Client: The target is an ArsR/SmtB family metalloregulator transcription factor from Chloroflexota.

Target sequence: MNPVQLDADRLAAMLRALSNPVRLEIIRTLAHVGEQQCIDLTRETDLAQSTVSEHLRVLKDAGLIQPCGPGPRSGYCIRADALLWLKQALIAL

Starting nanobody: QVQLQESGGGLVQAGGSLRLSCAASGSGGSVFRDGWYRQAPGKQRELLASITKGGRAYYADSVKDRFTISRDNAKNTVYLQINSLKPEDTAVYYCNSIDITNPDGLDDYWGQGTQVTVSS

Predicted starting complex, target first:
């Protein structure tokens, strides 16, 4: 069984999520601050809350970040396992 | 267009301190993250510290005991306090700003640099 073929939908979804400069900077910010830290990006930027929420939804649906902290307005943190998987998938191309 | 101007560099003796300033002017998008870099002759430019608009800071391991980044949003100015300076800190120091111009785009601005020279 070829692992690359089985995971092609996952790889494509991640690449689509990252094909935006703003989402790339969100990922860099979450990775820089700490892989275990929960960050409320509406407090860290002056982008409109709806704009930030849409970017975060796209990254979450692609499995790159996860919600964390208590309550419905909790922040997000990086999924380090997903980033590692993505790096390995790109190497295998 | 945003213009970045560094200031605060100069000649200082080892063990001393400087406060570098990066003032932003002009029209542009919304600041997302600012940073300070340095480049010594013959070396690659290195990231020293960055700060989000909301004040969350990151530091390179090589400097996190001695350098502090901060920002004054009212003045559109970012600072780098550099303490306990050593001759190996001699470099041109650059500020950088990542601005969001629209929900799908950003701009990356750089200043022209300010020289820091540390003598023994």
């Amino acid at each position: 069984m070829n692992p690359v073929q089985l995971d092609a939908d996952r790889l494509a979804a991640m690449l689509r999520a990252l094909s935006n400069p703003v989402r790339l900077e969100i990922i860099r910010t979450l990775a820089h601050v700490g892989e275990q830290q929960c960050i409320d990006l509406t407090r860290e930027t002056d982008l409109a809350q709806s704009t930030v929420s849409e970017h975060l939804r796209v990254l979450k649906d692609a499995g790159l970040i996860q919600p964390c902290g208590p309550g419905p307005r909790s922040g997000y943190c990086i999924r380090a396992d997903a980033l590692l998987w993505l790096k390995q998938a790109l190497i295998a191309l | 267009q945003v213009q970045l101007q560094e200031s605060g560099g100069g000649l200082v003796q080892a063990g001393g301190s400087l406060r570098l300033s990066c003032a932003a002017s002009g029209s542009g998008g919304s600041v997302f993250r600012d940073g300070w870099y340095r480049q010594a002759p013959g070396k690659q430019r290195e990231l020293l510290a960055s700060i989000t608009k909301g004040g969350r800071a990151y530091y390179a391991d090589s400097v996190k005991d001695r350098f502090t980044i901060s920002r004054d949003n009212a003045k559109n100015t970012v600072y780098l306090q550099i303490n306990s300076l050593k001759p190996e800190d001699t470099a041109v120091y650059y500020c950088n700003s990542i601005d969001i111009t629209n929900p799908d785009g950003l701009d990356d601005y750089w200043g022209q640099g300010t020289q820091v020279t540390v003598s023994s």

Consultant: All structures and binding effects discussed here are model predictions, not experimental measurements.

Client: The first round is T52N, in the nanobody's CDR2. T52 lies against target E44 and hydrogen-bonds to it. What happens?

Consultant: The predicted effect is negative, and no reliable pose emerges. Asparagine can also hydrogen-bond, so threonine's branched shape may matter.

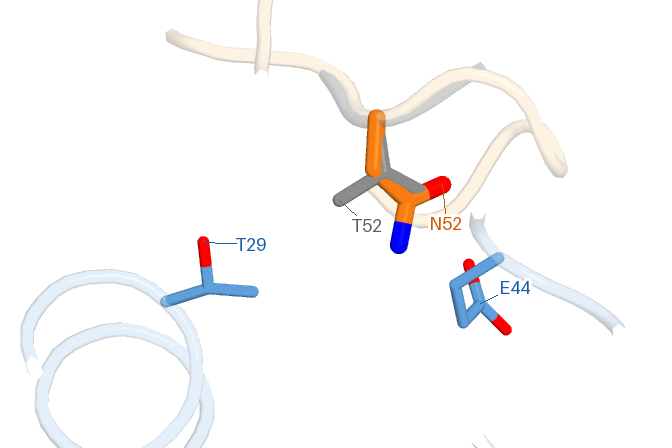
T52N on the earlier pose near target T29 and E44, with the old side chain gray, the new orange and target residues blue. Here and below, any dashes link polar atoms that lie close in one sampled model; only those that persist from model to model count as bonds in the text.

Client: What about K53R next door? The lysine touches target E44 and forms a salt bridge with D46.

Consultant: The modelled interaction gets stronger, making this the baseline. Arginine keeps both contacts and adds packing on target T45 and a backbone hydrogen bond to E44. Its broader charged tip probably suits this acidic patch.

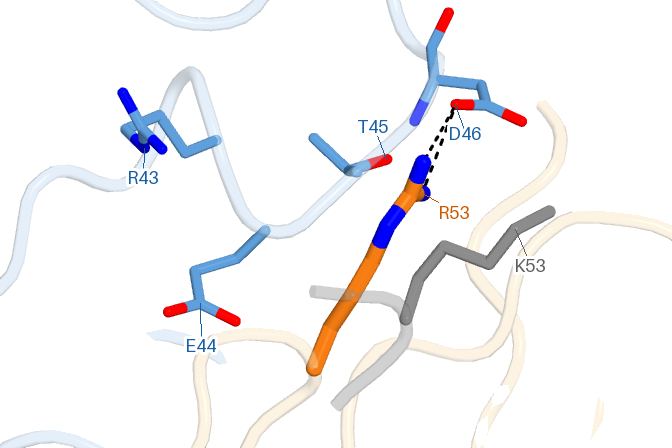
K53R with target R43, E44, T45 and D46.

Client: Y58, also in CDR2, rests against target H32. How does Y58E fare?

Consultant: It is a far poorer predicted binder, with no dependable placement. Glutamate presumably cannot replace an aromatic ring against the histidine.

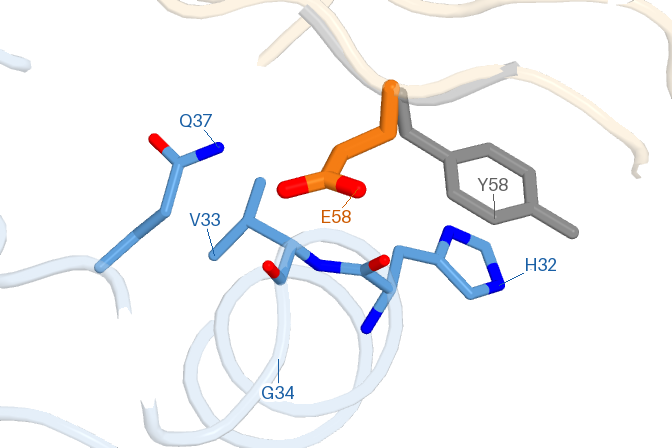
Y58E on the earlier pose, with target H32, V33, G34 and Q37.

Client: F32 in CDR1 nestles among target E25, I26, T29, L41 and E44. What does F32Y do?

Consultant: It is predicted to be very harmful, and the pose becomes uncertain. The added hydroxyl may be hard to accommodate in this partly hydrophobic site between helices.

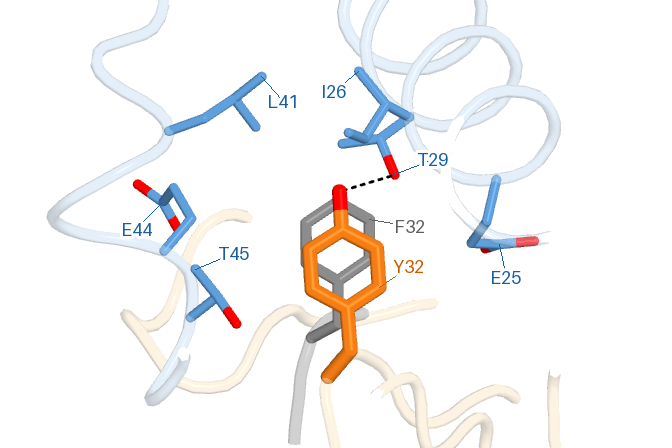
F32Y among target E25, I26, T29, L41, E44 and T45.

Client: And R33P? This CDR1 arginine salt-bridges target E25 and both touches and hydrogen-bonds T29, though it sits near the target's like-charged R28.

Consultant: By the model, binding is much less likely, and no pose is convincing. Proline cannot supply those polar contacts and may also distort the loop.

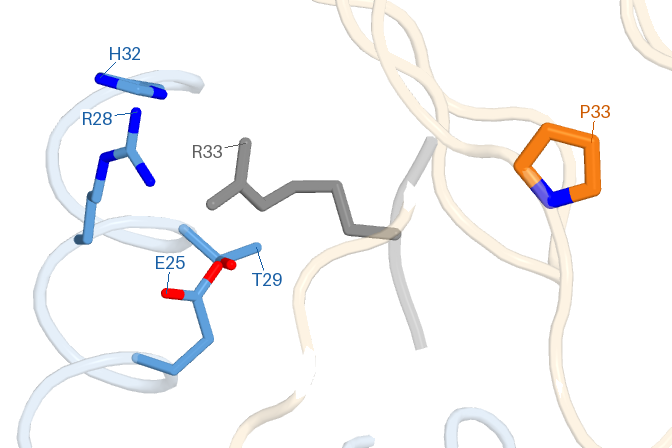
R33P on the earlier pose, with target E25, R28, T29 and H32.

Client: In CDR3, D104 hydrogen-bonds to target N20. What comes of D104E?

Consultant: The modelled interaction gets weaker. E104 finds no lasting partner, and binder P103 loses target T51 and H55, although binder I100 gains contact with target E25. The extra length seems to shift the loop.

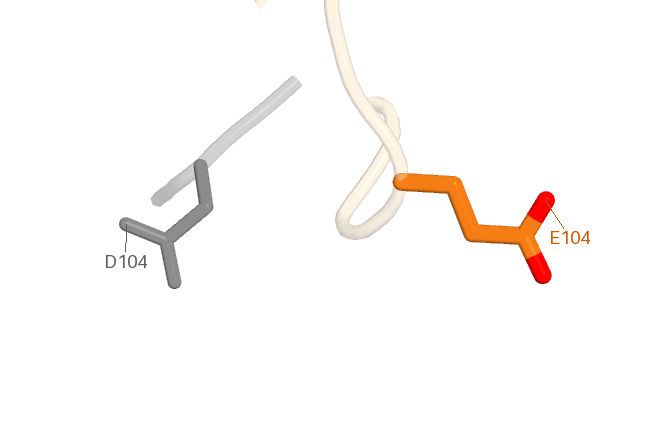
D104E, with the old binder laid onto the new pose.

Client: L106 in CDR3 leans on target P21 and E25. What about L106W?

Consultant: The predicted effect is strongly negative. There is no trustworthy pose to inspect, but tryptophan is plausibly too bulky against this helix.

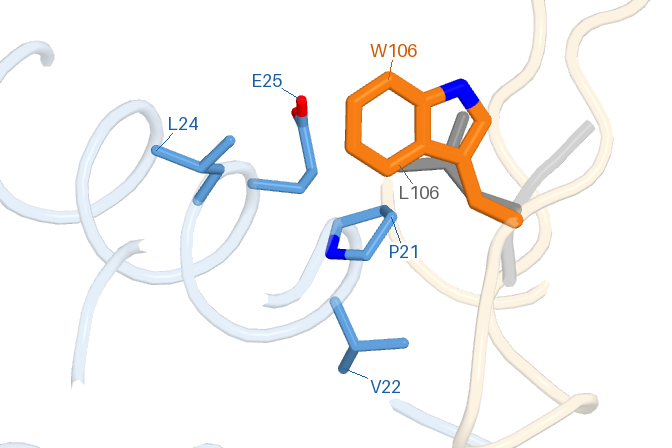
L106W with target P21, V22, L24 and E25.

Client: How about F32Q, replacing the ring that meets target E25, I26, T29, L41 and E44?

Consultant: That gives a much poorer predicted binder with no settled pose. Like tyrosine, glutamine brings a polar group to a site that appears to prefer a nonpolar one.

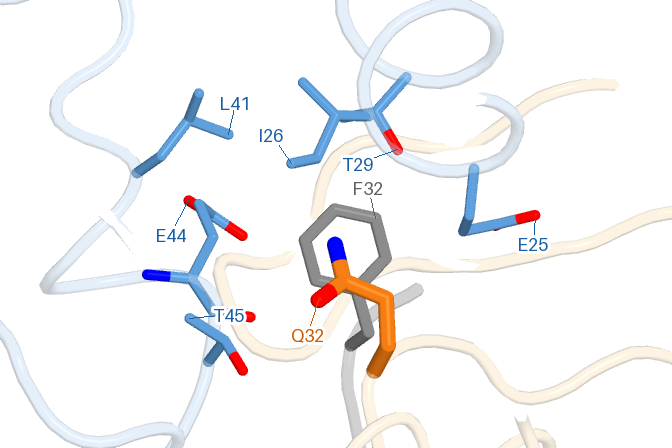
F32Q among target E25, I26, T29, L41, E44 and T45.

Client: And R33Y, at the arginine that bonds to target E25 and T29?

Consultant: The modelled interaction gets far weaker, and the placement is unreliable. Tyrosine and proline both remove the positive charge, suggesting that the salt bridge matters.

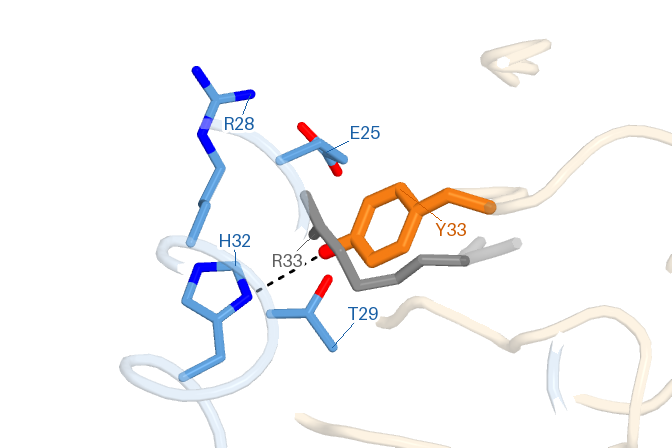
R33Y with target E25, R28, T29 and H32.

Client: A57 in CDR2 has no consistent target contact. What does A57T do?

Consultant: It is predicted to be helpful and joins K53R in the baseline. Threonine only grazes target V33, so the contacts do not really explain the gain.

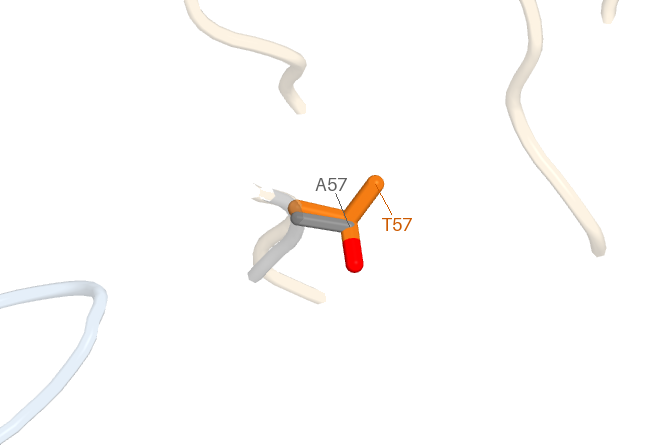
A57T in close-up.

Client: P103 in CDR3 sits against target T51 and makes a backbone hydrogen bond to H55. What about P103A?

Consultant: It is predicted to be harmless but no improvement, so proline stays. Alanine loses the T51 contact and keeps the backbone bond, which may be the more important one.

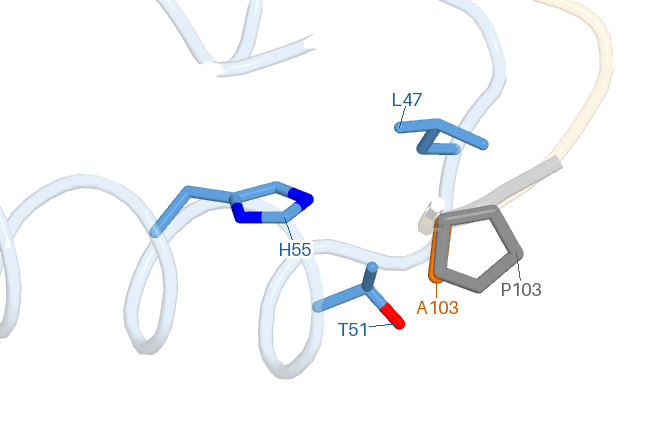
P103A with target L47, T51 and H55.

Client: T101 in CDR3 just brushes target L47. How does T101Y fare?

Consultant: The model makes it far less likely to bind and cannot place it with confidence. A lightly contacting position may still lack room for a large ring.

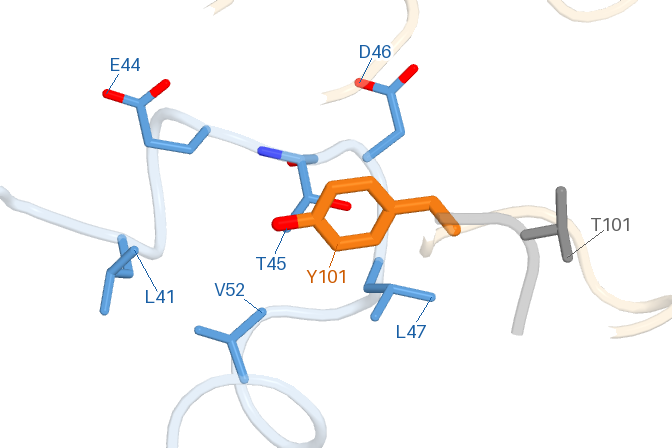
T101Y on the earlier pose, with target L41, E44, T45, D46, L47 and V52.

Client: Next is R56H in CDR2. The arginine touches target I39 and hydrogen-bonds to Q37 and the backbone of C38.

Consultant: This is a better predicted binder and becomes the baseline. Histidine keeps the Q37 and I39 contacts but gives up C38. A compact ring may fit this target loop more comfortably, though the contacts alone do not show why.

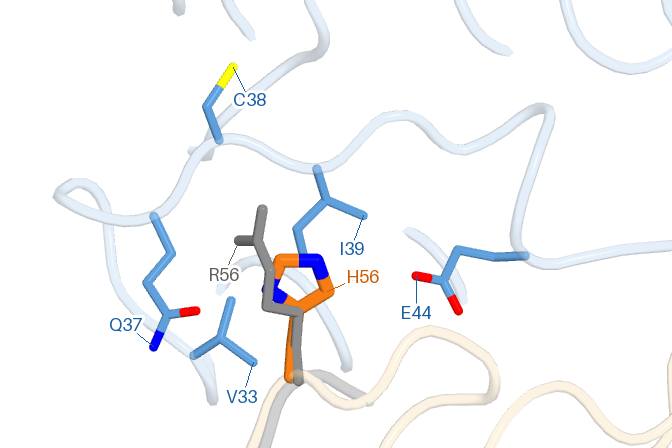
R56H with target V33, Q37, C38, I39 and E44.

Client: What does P103A do on this baseline, where proline still meets target T51 and H55?

Consultant: The predicted effect is again about neutral, and the mutation is not kept. Only the backbone bond to H55 remains, so the ring seems dispensable.

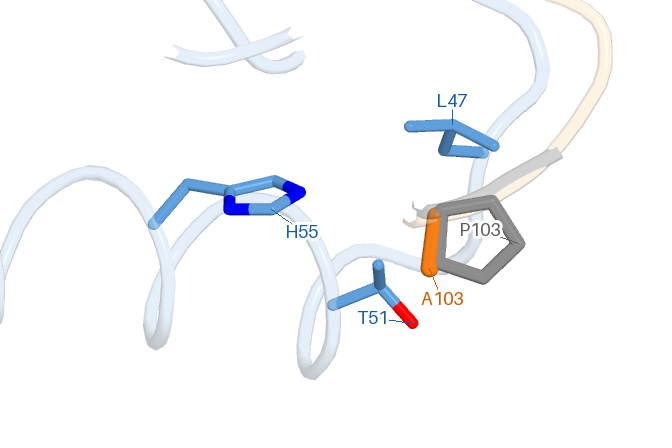
P103A beside target L47, T51 and H55.

Client: And F32K? The phenylalanine still contacts target E25, I26, T29, L41 and E44.

Consultant: It is predicted to be severely harmful. Lysine scarcely reaches E44, and binder R33 loses its contacts with target T29 and a hydrogen bond to H32. The nonpolar ring probably both fills the site and positions its neighbor.

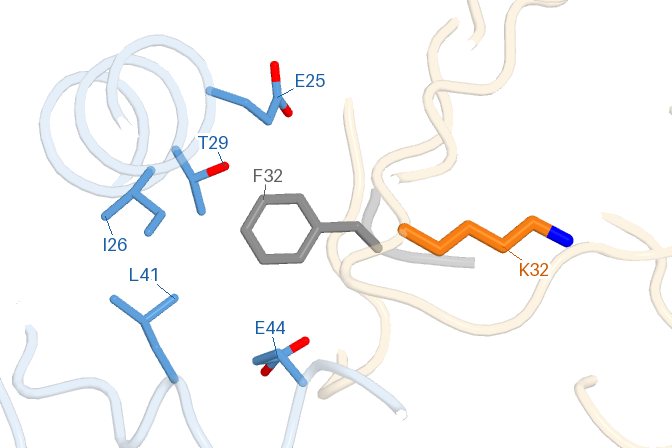
F32K among target E25, I26, T29, L41 and E44.

Client: I98 in CDR3 lies against target E25. What follows from I98Q?

Consultant: The modelled interaction gets much weaker. Glutamine still touches E25, so the contacts leave this unexplained. Isoleucine's hydrophobic, branched shape may support the loop.

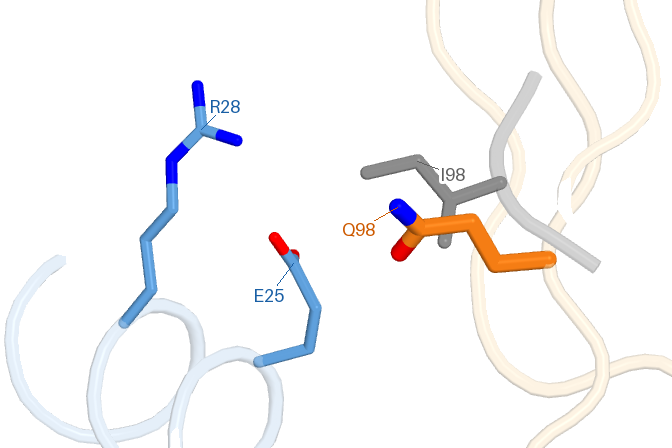
I98Q with target E25 and R28.

Client: D99 in CDR3 has no stable contact with the target. What about D99R?

Consultant: Predicted binding is essentially unchanged, and the baseline stands. Arginine finds no partner either, though binder P103 gains contact with target L47. Charge here seems to matter little.

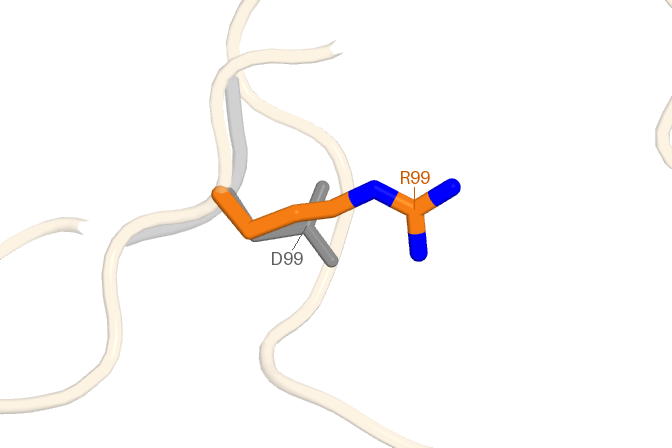
D99R in close-up.

Client: Which design comes out best overall?

Consultant: K53R/R56H/A57T, with all its mutations in CDR2. It is a far better predicted binder than the start, and its interface is modelled with confidence.

Its sequence: QVQLQESGGGLVQAGGSLRLSCAASGSGGSVFRDGWYRQAPGKQRELLASITRGGHTYYADSVKDRFTISRDNAKNTVYLQINSLKPEDTAVYYCNSIDITNPDGLDDYWGQGTQVTVSS

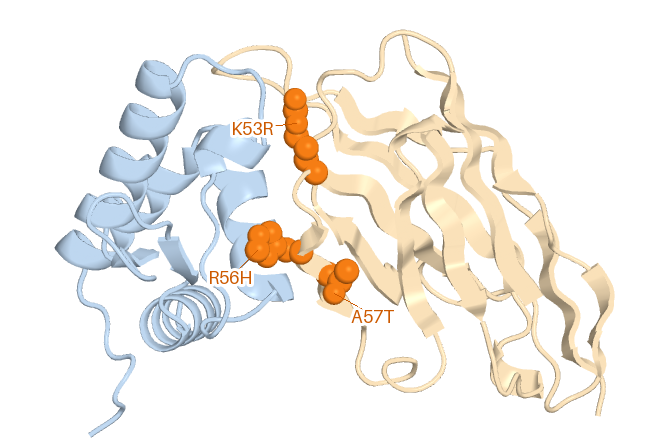
The final complex, with the target pale blue, the binder pale orange and the K53R/R56H/A57T side chains as orange spheres.

Client: So what does this target want from a binder?

Consultant: The predictions favor a nonpolar ring at binder position 32, between the target helices bearing I26 and L41, and arginine at 33 to pair with target E25. They favor aliphatic side chains at binder 98 and 106 along the helix carrying E25, and an aromatic one at 58 against target H32.

Around the target's acidic E44 and D46, they prefer threonine at binder 52 and arginine at 53. They also prefer histidine at 56 beside target Q37 and I39, threonine at 57 for unclear reasons, and the short aspartate at 104 for target N20.

Binder positions 99 and 103 tolerate the changes tried. The predictions disfavor polar groups at 32 or 98, losing the arginine at 33, an acid at 58, and large rings at 101 or 106.